# A nanobody against an archaeal ryanodine receptor domain

The surface covered by this nanobody combines loops and helices, with aromatic and charged side chains lying close together. It belongs to a Ryr (ryanodine receptor) domain-containing protein from an archaeon. All structures and binding outcomes described here are computed, and none comes from an assay.

Target sequence: MNSTTEIAEIAHETNRTYCQTLGDYSQVGWDFCEQWQRLSALDGVRAIERGIVTRPEESHENWWKHKEDEGWEYGEKKNYNKALGALTHPCMVPFNELPIEQQTKDHLFFAIVTTLLGR

Starting nanobody: QVQLQESGGGLVQAGGSLRLSCKASGITLSIFRVTWYRQAPGKERELVALILIDGTLKTVDSVKGRFTISRDNVQNTVYLEMNNLKPEDTAVYYCNAVDRGGDLNYWGQGTQVTVSS

Here is the predicted structure of the unmutated complex.
């Protein structure tokens, strides 16, 4: 039986491996990442476990709403510094307009979590 | 324009010391996770040490006690102090800076470290 933490770690490590196949070696392992990253992965697993998230694209939709609530808007480049202008993020678009590699990450997370939960 | 510049590499005898620097322009390193990686010829790039956004320092077991990572926010520079160097530490060393969320991801060009017997 996989605990919520074990499922989150497996999903994190799968995402890291996927990123490496794309040439992105900057993702660090579960024990080396920020605590907020581990907590975010745990929250994602719990949302699926509890039936709050039922489709891969819902994670993105929820993230998008939170960004809008925080005052972020769409921009071609990420800007986190209000001193330089509006807070912008390039992924504040509908799920089907995300780059395919971003869509794939949400599909992988959902598939791994639902599989390990026995759903 | 964002730039990470590594420096401080070179040739050193086994048992010697070097201090690598990763100086940034165009970003403030204190709000990024900064990681030192190394890659020897014919080997996979491997993590060596990092400093998390919250300031937590981590190193891999193979260099623990020999390598120390630190950050100078005034100089906008992250250091890797390498002591008691061994021939197996020979590699190109890279710094990497990644923001919260992972959307901003910058690499330096690397600095060569060569440790002779």
């Amino acid at each position: 039986m996989n605990s919520t933490t074990e499922i989150a770690e497996i999903a994190h490590e799968t995402n890291r491996t996927y990123c490496q196949t794309l040439g992105d070696y900057s993702q660090v392992g579960w024990d080396f990442c920020e605590q907020w990253q581990r907590l975010s992965a745990l929250d994602g697993v719990r949302a699926i476990e509890r039936g709050i998230v039922t489709r891969p694209e819902e994670s993105h939709e929820n993230w998008w709403k939170h960004k809008e609530d925080e005052g972020w808007e769409y921009g071609e480049k990420k800007n986190y510094n209000k001193a330089l202008g509006a807070l912008t993020h390039p992924c504040m678009v509908p799920f089907n307009e995300l780059p395919i590699e971003q869509q794939t990450k949400d599909h992988l997370f959902f598939a791994i979590v639902t599989t390990l939960l026995g759903r | 324009q964002v730039q990470l510049q590594e420096s401080g590499g070179g040739l050193v005898q086994a048992g010697g010391s070097l201090r690598l620097s990763c100086k940034a322009s165009g970003i403030t390193l204190s709000i990024f996770r900064v990681t030192w990686y190394r890659q020897a010829p014919g080997k996979e790039r491997e993590l060596v040490a990092l400093i998390l956004i919250d300031g937590t320092l981590k190193t891999v077991d193979s260099v623990k006690g020999r390598f120390t990572i630190s950050r100078d926010n005034v100089q906008n520079t992250v250091y890797l102090e390498m002591n008691n160097l061994k021939p197996e530490d020979t590699a190109v060393y890279y710094c990497n800076a990644v923001d919260r969320g992972g959307d901003l991801n910058y690499w330096g060009q690397g600095t060569q470290v060569t440790v002779s017997s």

Numbering is sequential along each chain, with no antibody scheme. Every change is made in the binder, and each variant is compared with the reference, the best design so far, initially the starting nanobody.

## The binder's face around target Ser26

The first variant has leucine in place of Arg33, a CDR1 residue that hydrogen-bonds to the backbone of target Ser26 and rests against target Val28. Predicted binding is much weaker. No reliable binding mode emerges, perhaps because leucine lacks arginine's reach and hydrogen-bond donors.

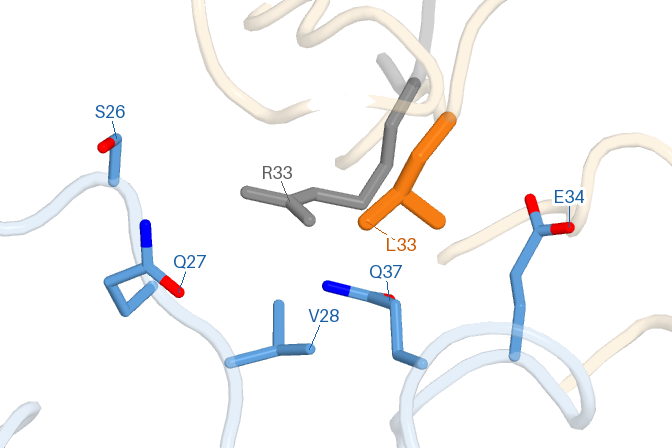
Leucine in place of Arg33 near target Ser26 and Val28, with the old side chain gray, the new one orange and target residues blue. These views use one predicted model apiece and draw its polar contacts as dashes; the text counts only contacts that most of the models share.

Valine in place of Gly101 alters a CDR3 position that only grazes target Trp36. Predicted affinity decreases. Valine makes no closer contact, and the salt bridge from binder Asp99 to target Lys78 disappears, suggesting that the branched side chain disturbs the loop for little return.

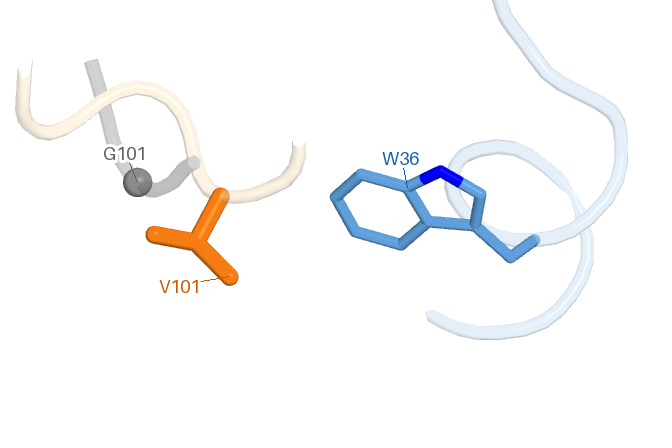
Valine in place of Gly101 beside target Trp36.

Methionine in place of Arg33 is paired with arginine in place of Asn96, a CDR3 residue that brushes target Ser26. The result is a large predicted loss. Again the complex cannot be modelled with confidence; the missing Arg33 hydrogen bond may matter, but the two effects are inseparable.

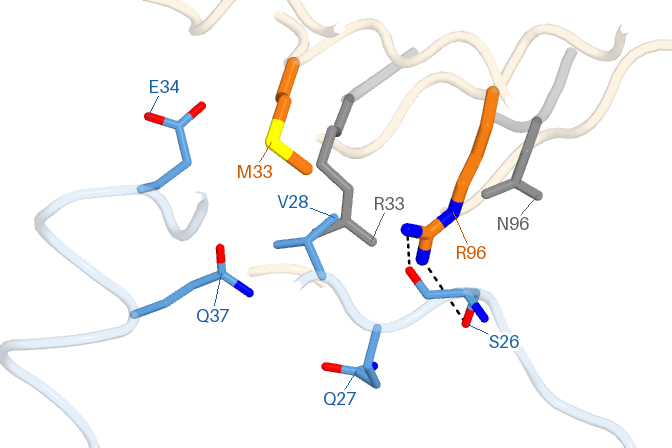
Methionine in place of Arg33 and arginine in place of Asn96, near target Ser26 and Val28.

The next variant carries isoleucine in place of Phe32 and phenylalanine in place of Val98, residues that lightly touch target Tyr80 and Ser26, respectively. It is expected to be a much weaker binder. The new ring lies against target Ser26 and Gln27, but Ile32 finds no stable partner, and binder contacts with target Tyr80, Val28 and Cys33 are lost elsewhere, hinting at a poorer overall fit.

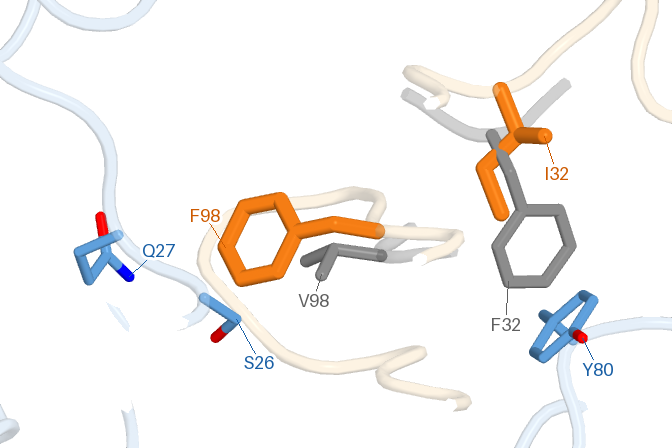
Isoleucine in place of Phe32 and phenylalanine in place of Val98, with target Ser26, Gln27 and Tyr80.

With serine in place of Arg33, the partner of target Ser26 and Val28, predicted affinity decreases sharply. Serine hydrogen-bonds to target Glu34 instead, and binder Tyr37 takes up the target Ser26 backbone. Neither bond appears to replace the long arginine side chain.

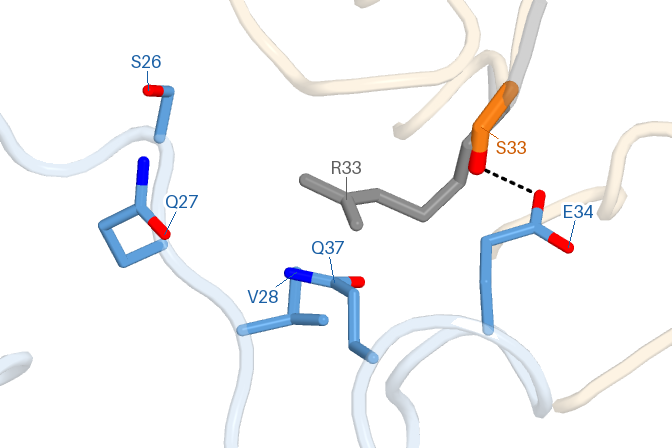
Serine in place of Arg33 among target Ser26, Val28 and Glu34.

Phenylalanine in place of Asn105 changes a CDR3 residue that hydrogen-bonds to target Asp24 and Ser26. The variant is inferior by the score. The ring contacts target Ser26 but cannot form those bonds, so this polar site probably suits an amide better.

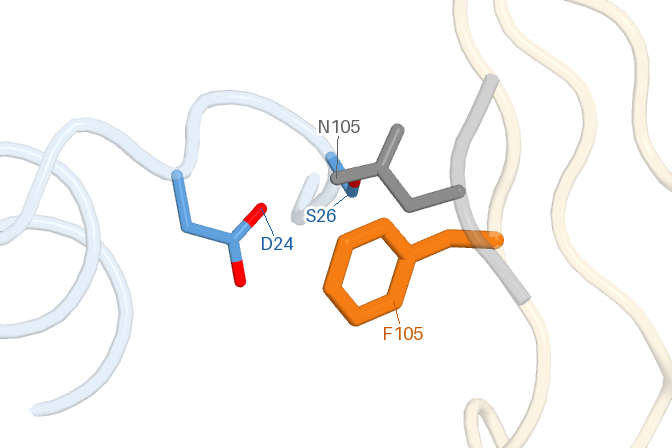
Phenylalanine in place of Asn105 beside target Asp24 and Ser26.

## CDR1, CDR2 and the region of target Glu34

Tyrosine in place of Arg33 accompanies histidine in place of Leu52, a CDR2 residue lying against target Cys33 and Glu34. Predicted binding is weaker. The nanobody docks differently, with Tyr33 on target Trp36 and Ser40, His52 on target Leu39, and both hydrogen-bonded to target Asp43. The result thus reflects a different arrangement, and says little about either residue alone.

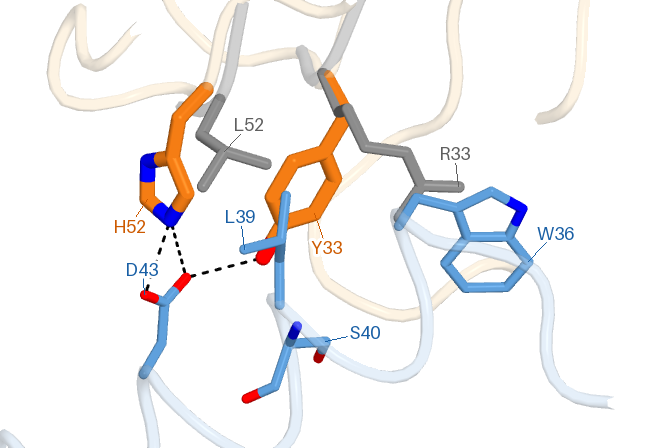
Tyrosine in place of Arg33 and histidine in place of Leu52 near target Trp36, Leu39, Ser40 and Asp43, with the old binder overlaid on the new pose.

Glutamate in place of Phe32, at the edge of target Tyr80, comes with threonine in place of Asp99, which pairs with target Lys78. A large predicted loss follows. Thr99 rests on target Tyr80, and Glu32 approaches the like-charged target Glu34. Repulsion and the forfeited salt bridge may both contribute, despite a new bridge from binder Arg33 to that target glutamate.

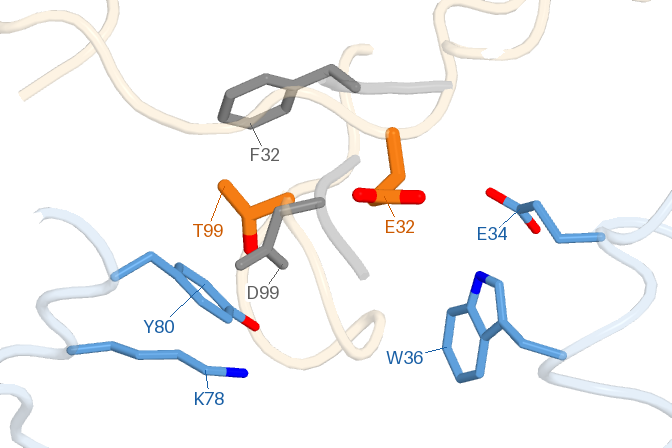
Glutamate in place of Phe32 and threonine in place of Asp99, with target Glu34, Lys78 and Tyr80.

## CDR3 and its neighbours

Glutamate in place of Gly101 and arginine in place of Gly102 alter adjacent residues, the first skimming target Trp36 and the second having no lasting contact. Predicted affinity increases, and this variant becomes the reference. Glu101 forms salt bridges with target Lys67 and Lys78 and a hydrogen bond with target Trp63, while Arg102 hydrogen-bonds to target Gln27 and touches target Gln37. Charge complementarity is a plausible cause, though this variant cannot apportion the credit.

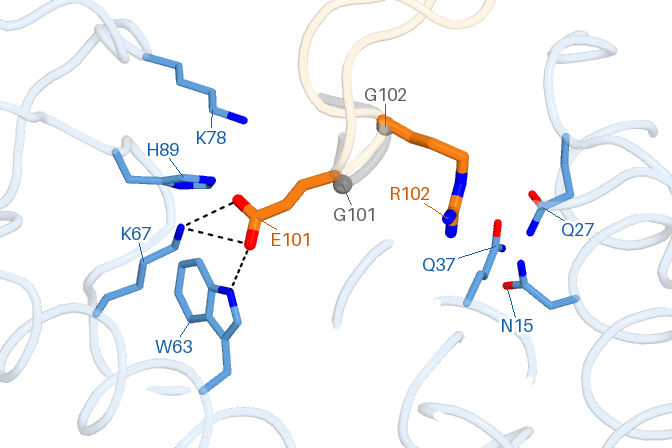
Glutamate in place of Gly101 and arginine in place of Gly102, with target Gln27, Gln37, Trp63, Lys67 and Lys78.

Asparagine in place of Asp54, which sits near the like charge of target Glu34, is combined with leucine in place of Arg100, which lies on target Trp36. The variant is far inferior by the score. Leu100 contacts target Trp36 and Gln37, but the salt bridges from binder Asp99 to target Lys78 and binder Glu101 to target Lys67 vanish. That loss may outweigh any relief of repulsion.

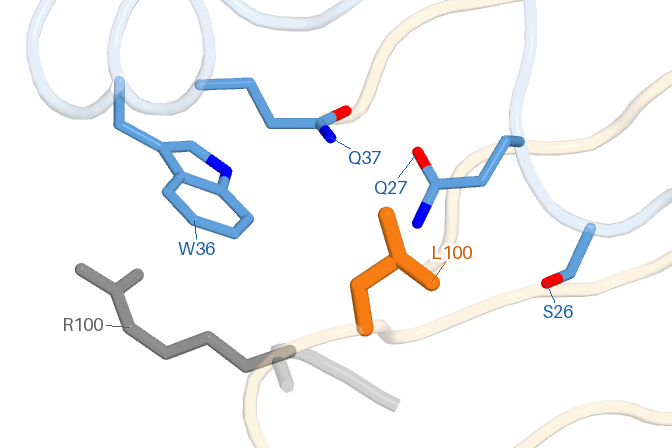
Leucine in place of Arg100 beside target Trp36 and Gln37.

Serine in place of Asn96 shortens a side chain that, in this reference, rests on target Ser26. Predicted binding is much weaker. Serine makes no steady contact, and binder Asn105 and Trp107 lose their hydrogen bond and packing, respectively, with target Ser26. Asn96 may therefore help position its neighbours.

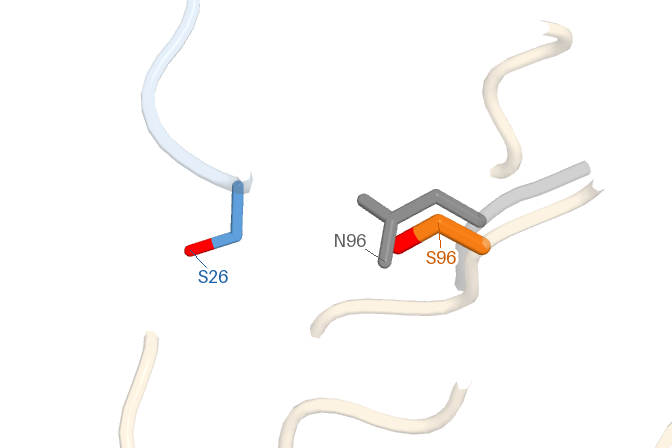
Serine in place of Asn96 next to target Ser26.

Glycine in place of Arg102 restores the starting residue at a position that contacts target Gln27 and Gln37. This gives a predicted gain, and the variant becomes the reference, retaining Glu101. Glycine has no stable partner, but binder Leu52 regains target Cys33. Arginine's contacts may not have repaid the cost of accommodating it, and the earlier gain can now be attributed to Glu101.

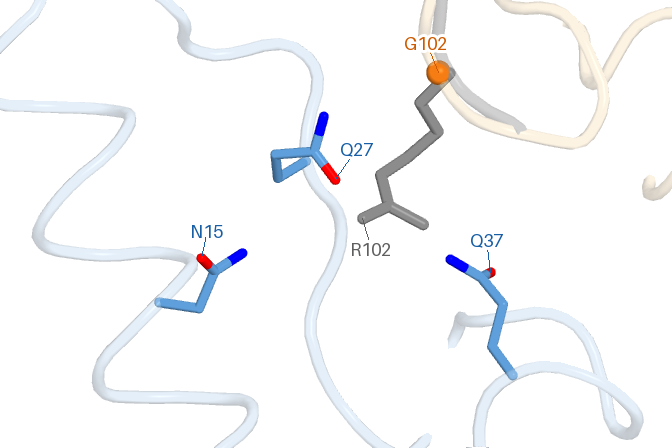
Glycine in place of Arg102 near target Gln27 and Gln37.

## Contacts from target Ser26 to Trp36

Glutamate in place of Ile53, which touches target Glu34 and hydrogen-bonds to it through the backbone, is paired with lysine in place of Arg100, on target Trp36. The variant is expected to be a weaker binder. Lysine keeps the tryptophan contact, whereas Glu53 loses the hydrogen bond and confronts a like charge, a possible source of the penalty.

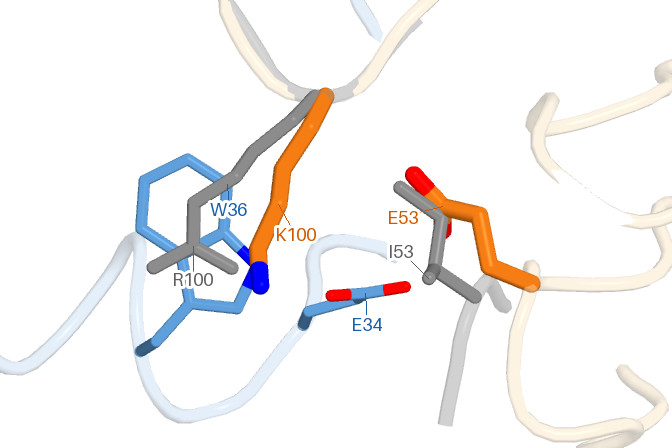
Glutamate in place of Ile53 and lysine in place of Arg100, with target Glu34 and Trp36.

Glycine in place of Arg33 and leucine in place of Asn96 change two residues that meet target Ser26, by a hydrogen bond and a glancing contact, respectively. Predicted affinity decreases greatly. Leu96 lies against target Ser26, but Gly33 merely skims target Glu34, and binder Asn105 loses both its hydrogen bonds. The polar network here appears to unravel.

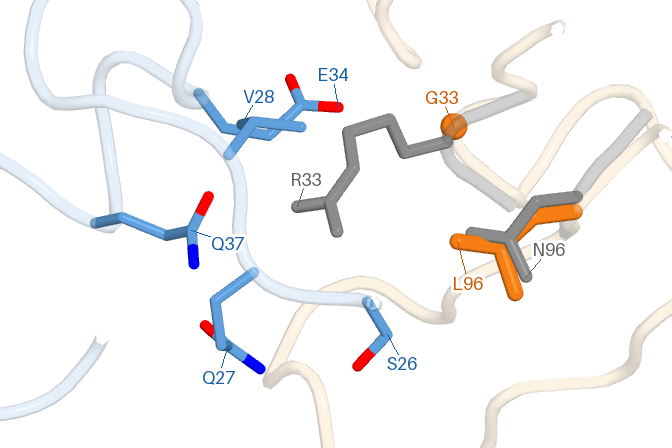
Glycine in place of Arg33 and leucine in place of Asn96, near target Ser26, Val28 and Glu34.

Histidine in place of Asn96 and phenylalanine in place of Val98 enlarge two residues that brush target Ser26. There is a large predicted loss. Both rings press on that serine, while binder Ile31, Leu52 and Arg100 lose their packing against target Tyr80, Cys33 and Trp36, respectively. The added bulk may shift the binder.

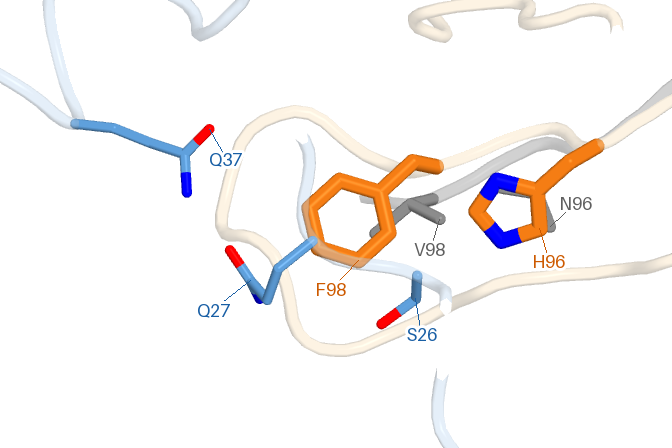
Histidine in place of Asn96 and phenylalanine in place of Val98, beside target Ser26 and Gln27.

With proline in place of Arg100, the neighbour of target Trp36, predicted binding is weaker. Proline keeps that contact and nothing else visibly changes, so the contacts do not explain the result.

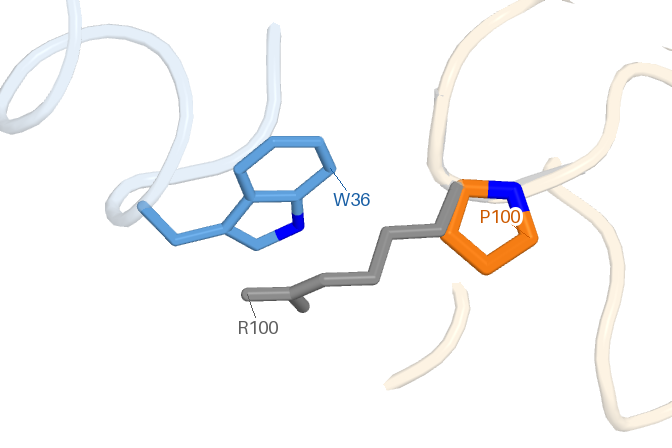
Proline in place of Arg100 against target Trp36.

Glycine in place of Asp54, near target Glu34, is combined with proline in place of Glu101, the partner of target Trp63, Lys67 and Lys78. The variant is expected to be a much weaker binder. Gly54 only grazes target Glu34, and Pro101 only grazes target Trp36 and Lys78. Losing the carboxylate is the likeliest cause, although the changes are not separated.

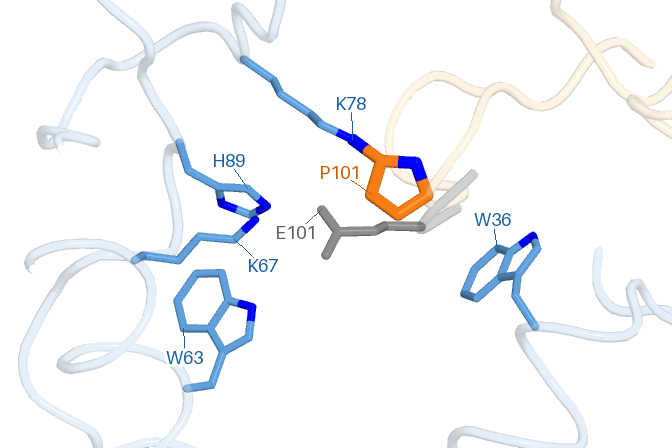
Proline in place of Glu101 among target Trp36, Trp63, Lys67 and Lys78.

## What the target asks of a binder

The best design differs from the start only by glutamate in place of Gly101. Its interface is modelled with confidence, and its predicted binding is much stronger than that of the starting nanobody.

Final nanobody: QVQLQESGGGLVQAGGSLRLSCKASGITLSIFRVTWYRQAPGKERELVALILIDGTLKTVDSVKGRFTISRDNVQNTVYLEMNNLKPEDTAVYYCNAVDREGDLNYWGQGTQVTVSS

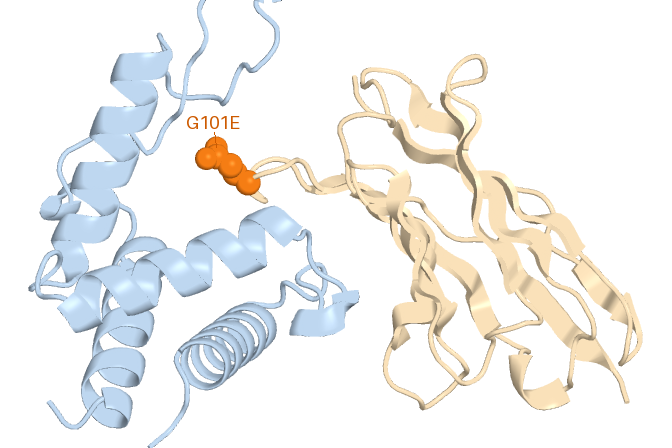
The final complex, with the target pale blue, the binder pale orange and the changed side chain, Glu101, as orange spheres.

The predictions favor an acidic CDR3 facing the target's lysines: Glu101 reaches target Lys67, Lys78 and Trp63, while binder Asp99 and Asp103 also pair with target Lys78. Around target Ser26 they favor the binder's polar Arg33, Asn96 and Asn105. They also favor keeping Arg100 on target Trp36 and glycine, rather than arginine, at binder position 102. Binder Leu47, Leu50 and Val60 provide nonpolar cover for target Phe32, although these positions remain untested.

The changes to avoid are replacing Arg33 and putting valine or proline at binder position 101. Less certainly, because they occur only in paired changes, the predictions also disfavor bulky residues at binder positions 96 and 98 and additional acids near target Glu34.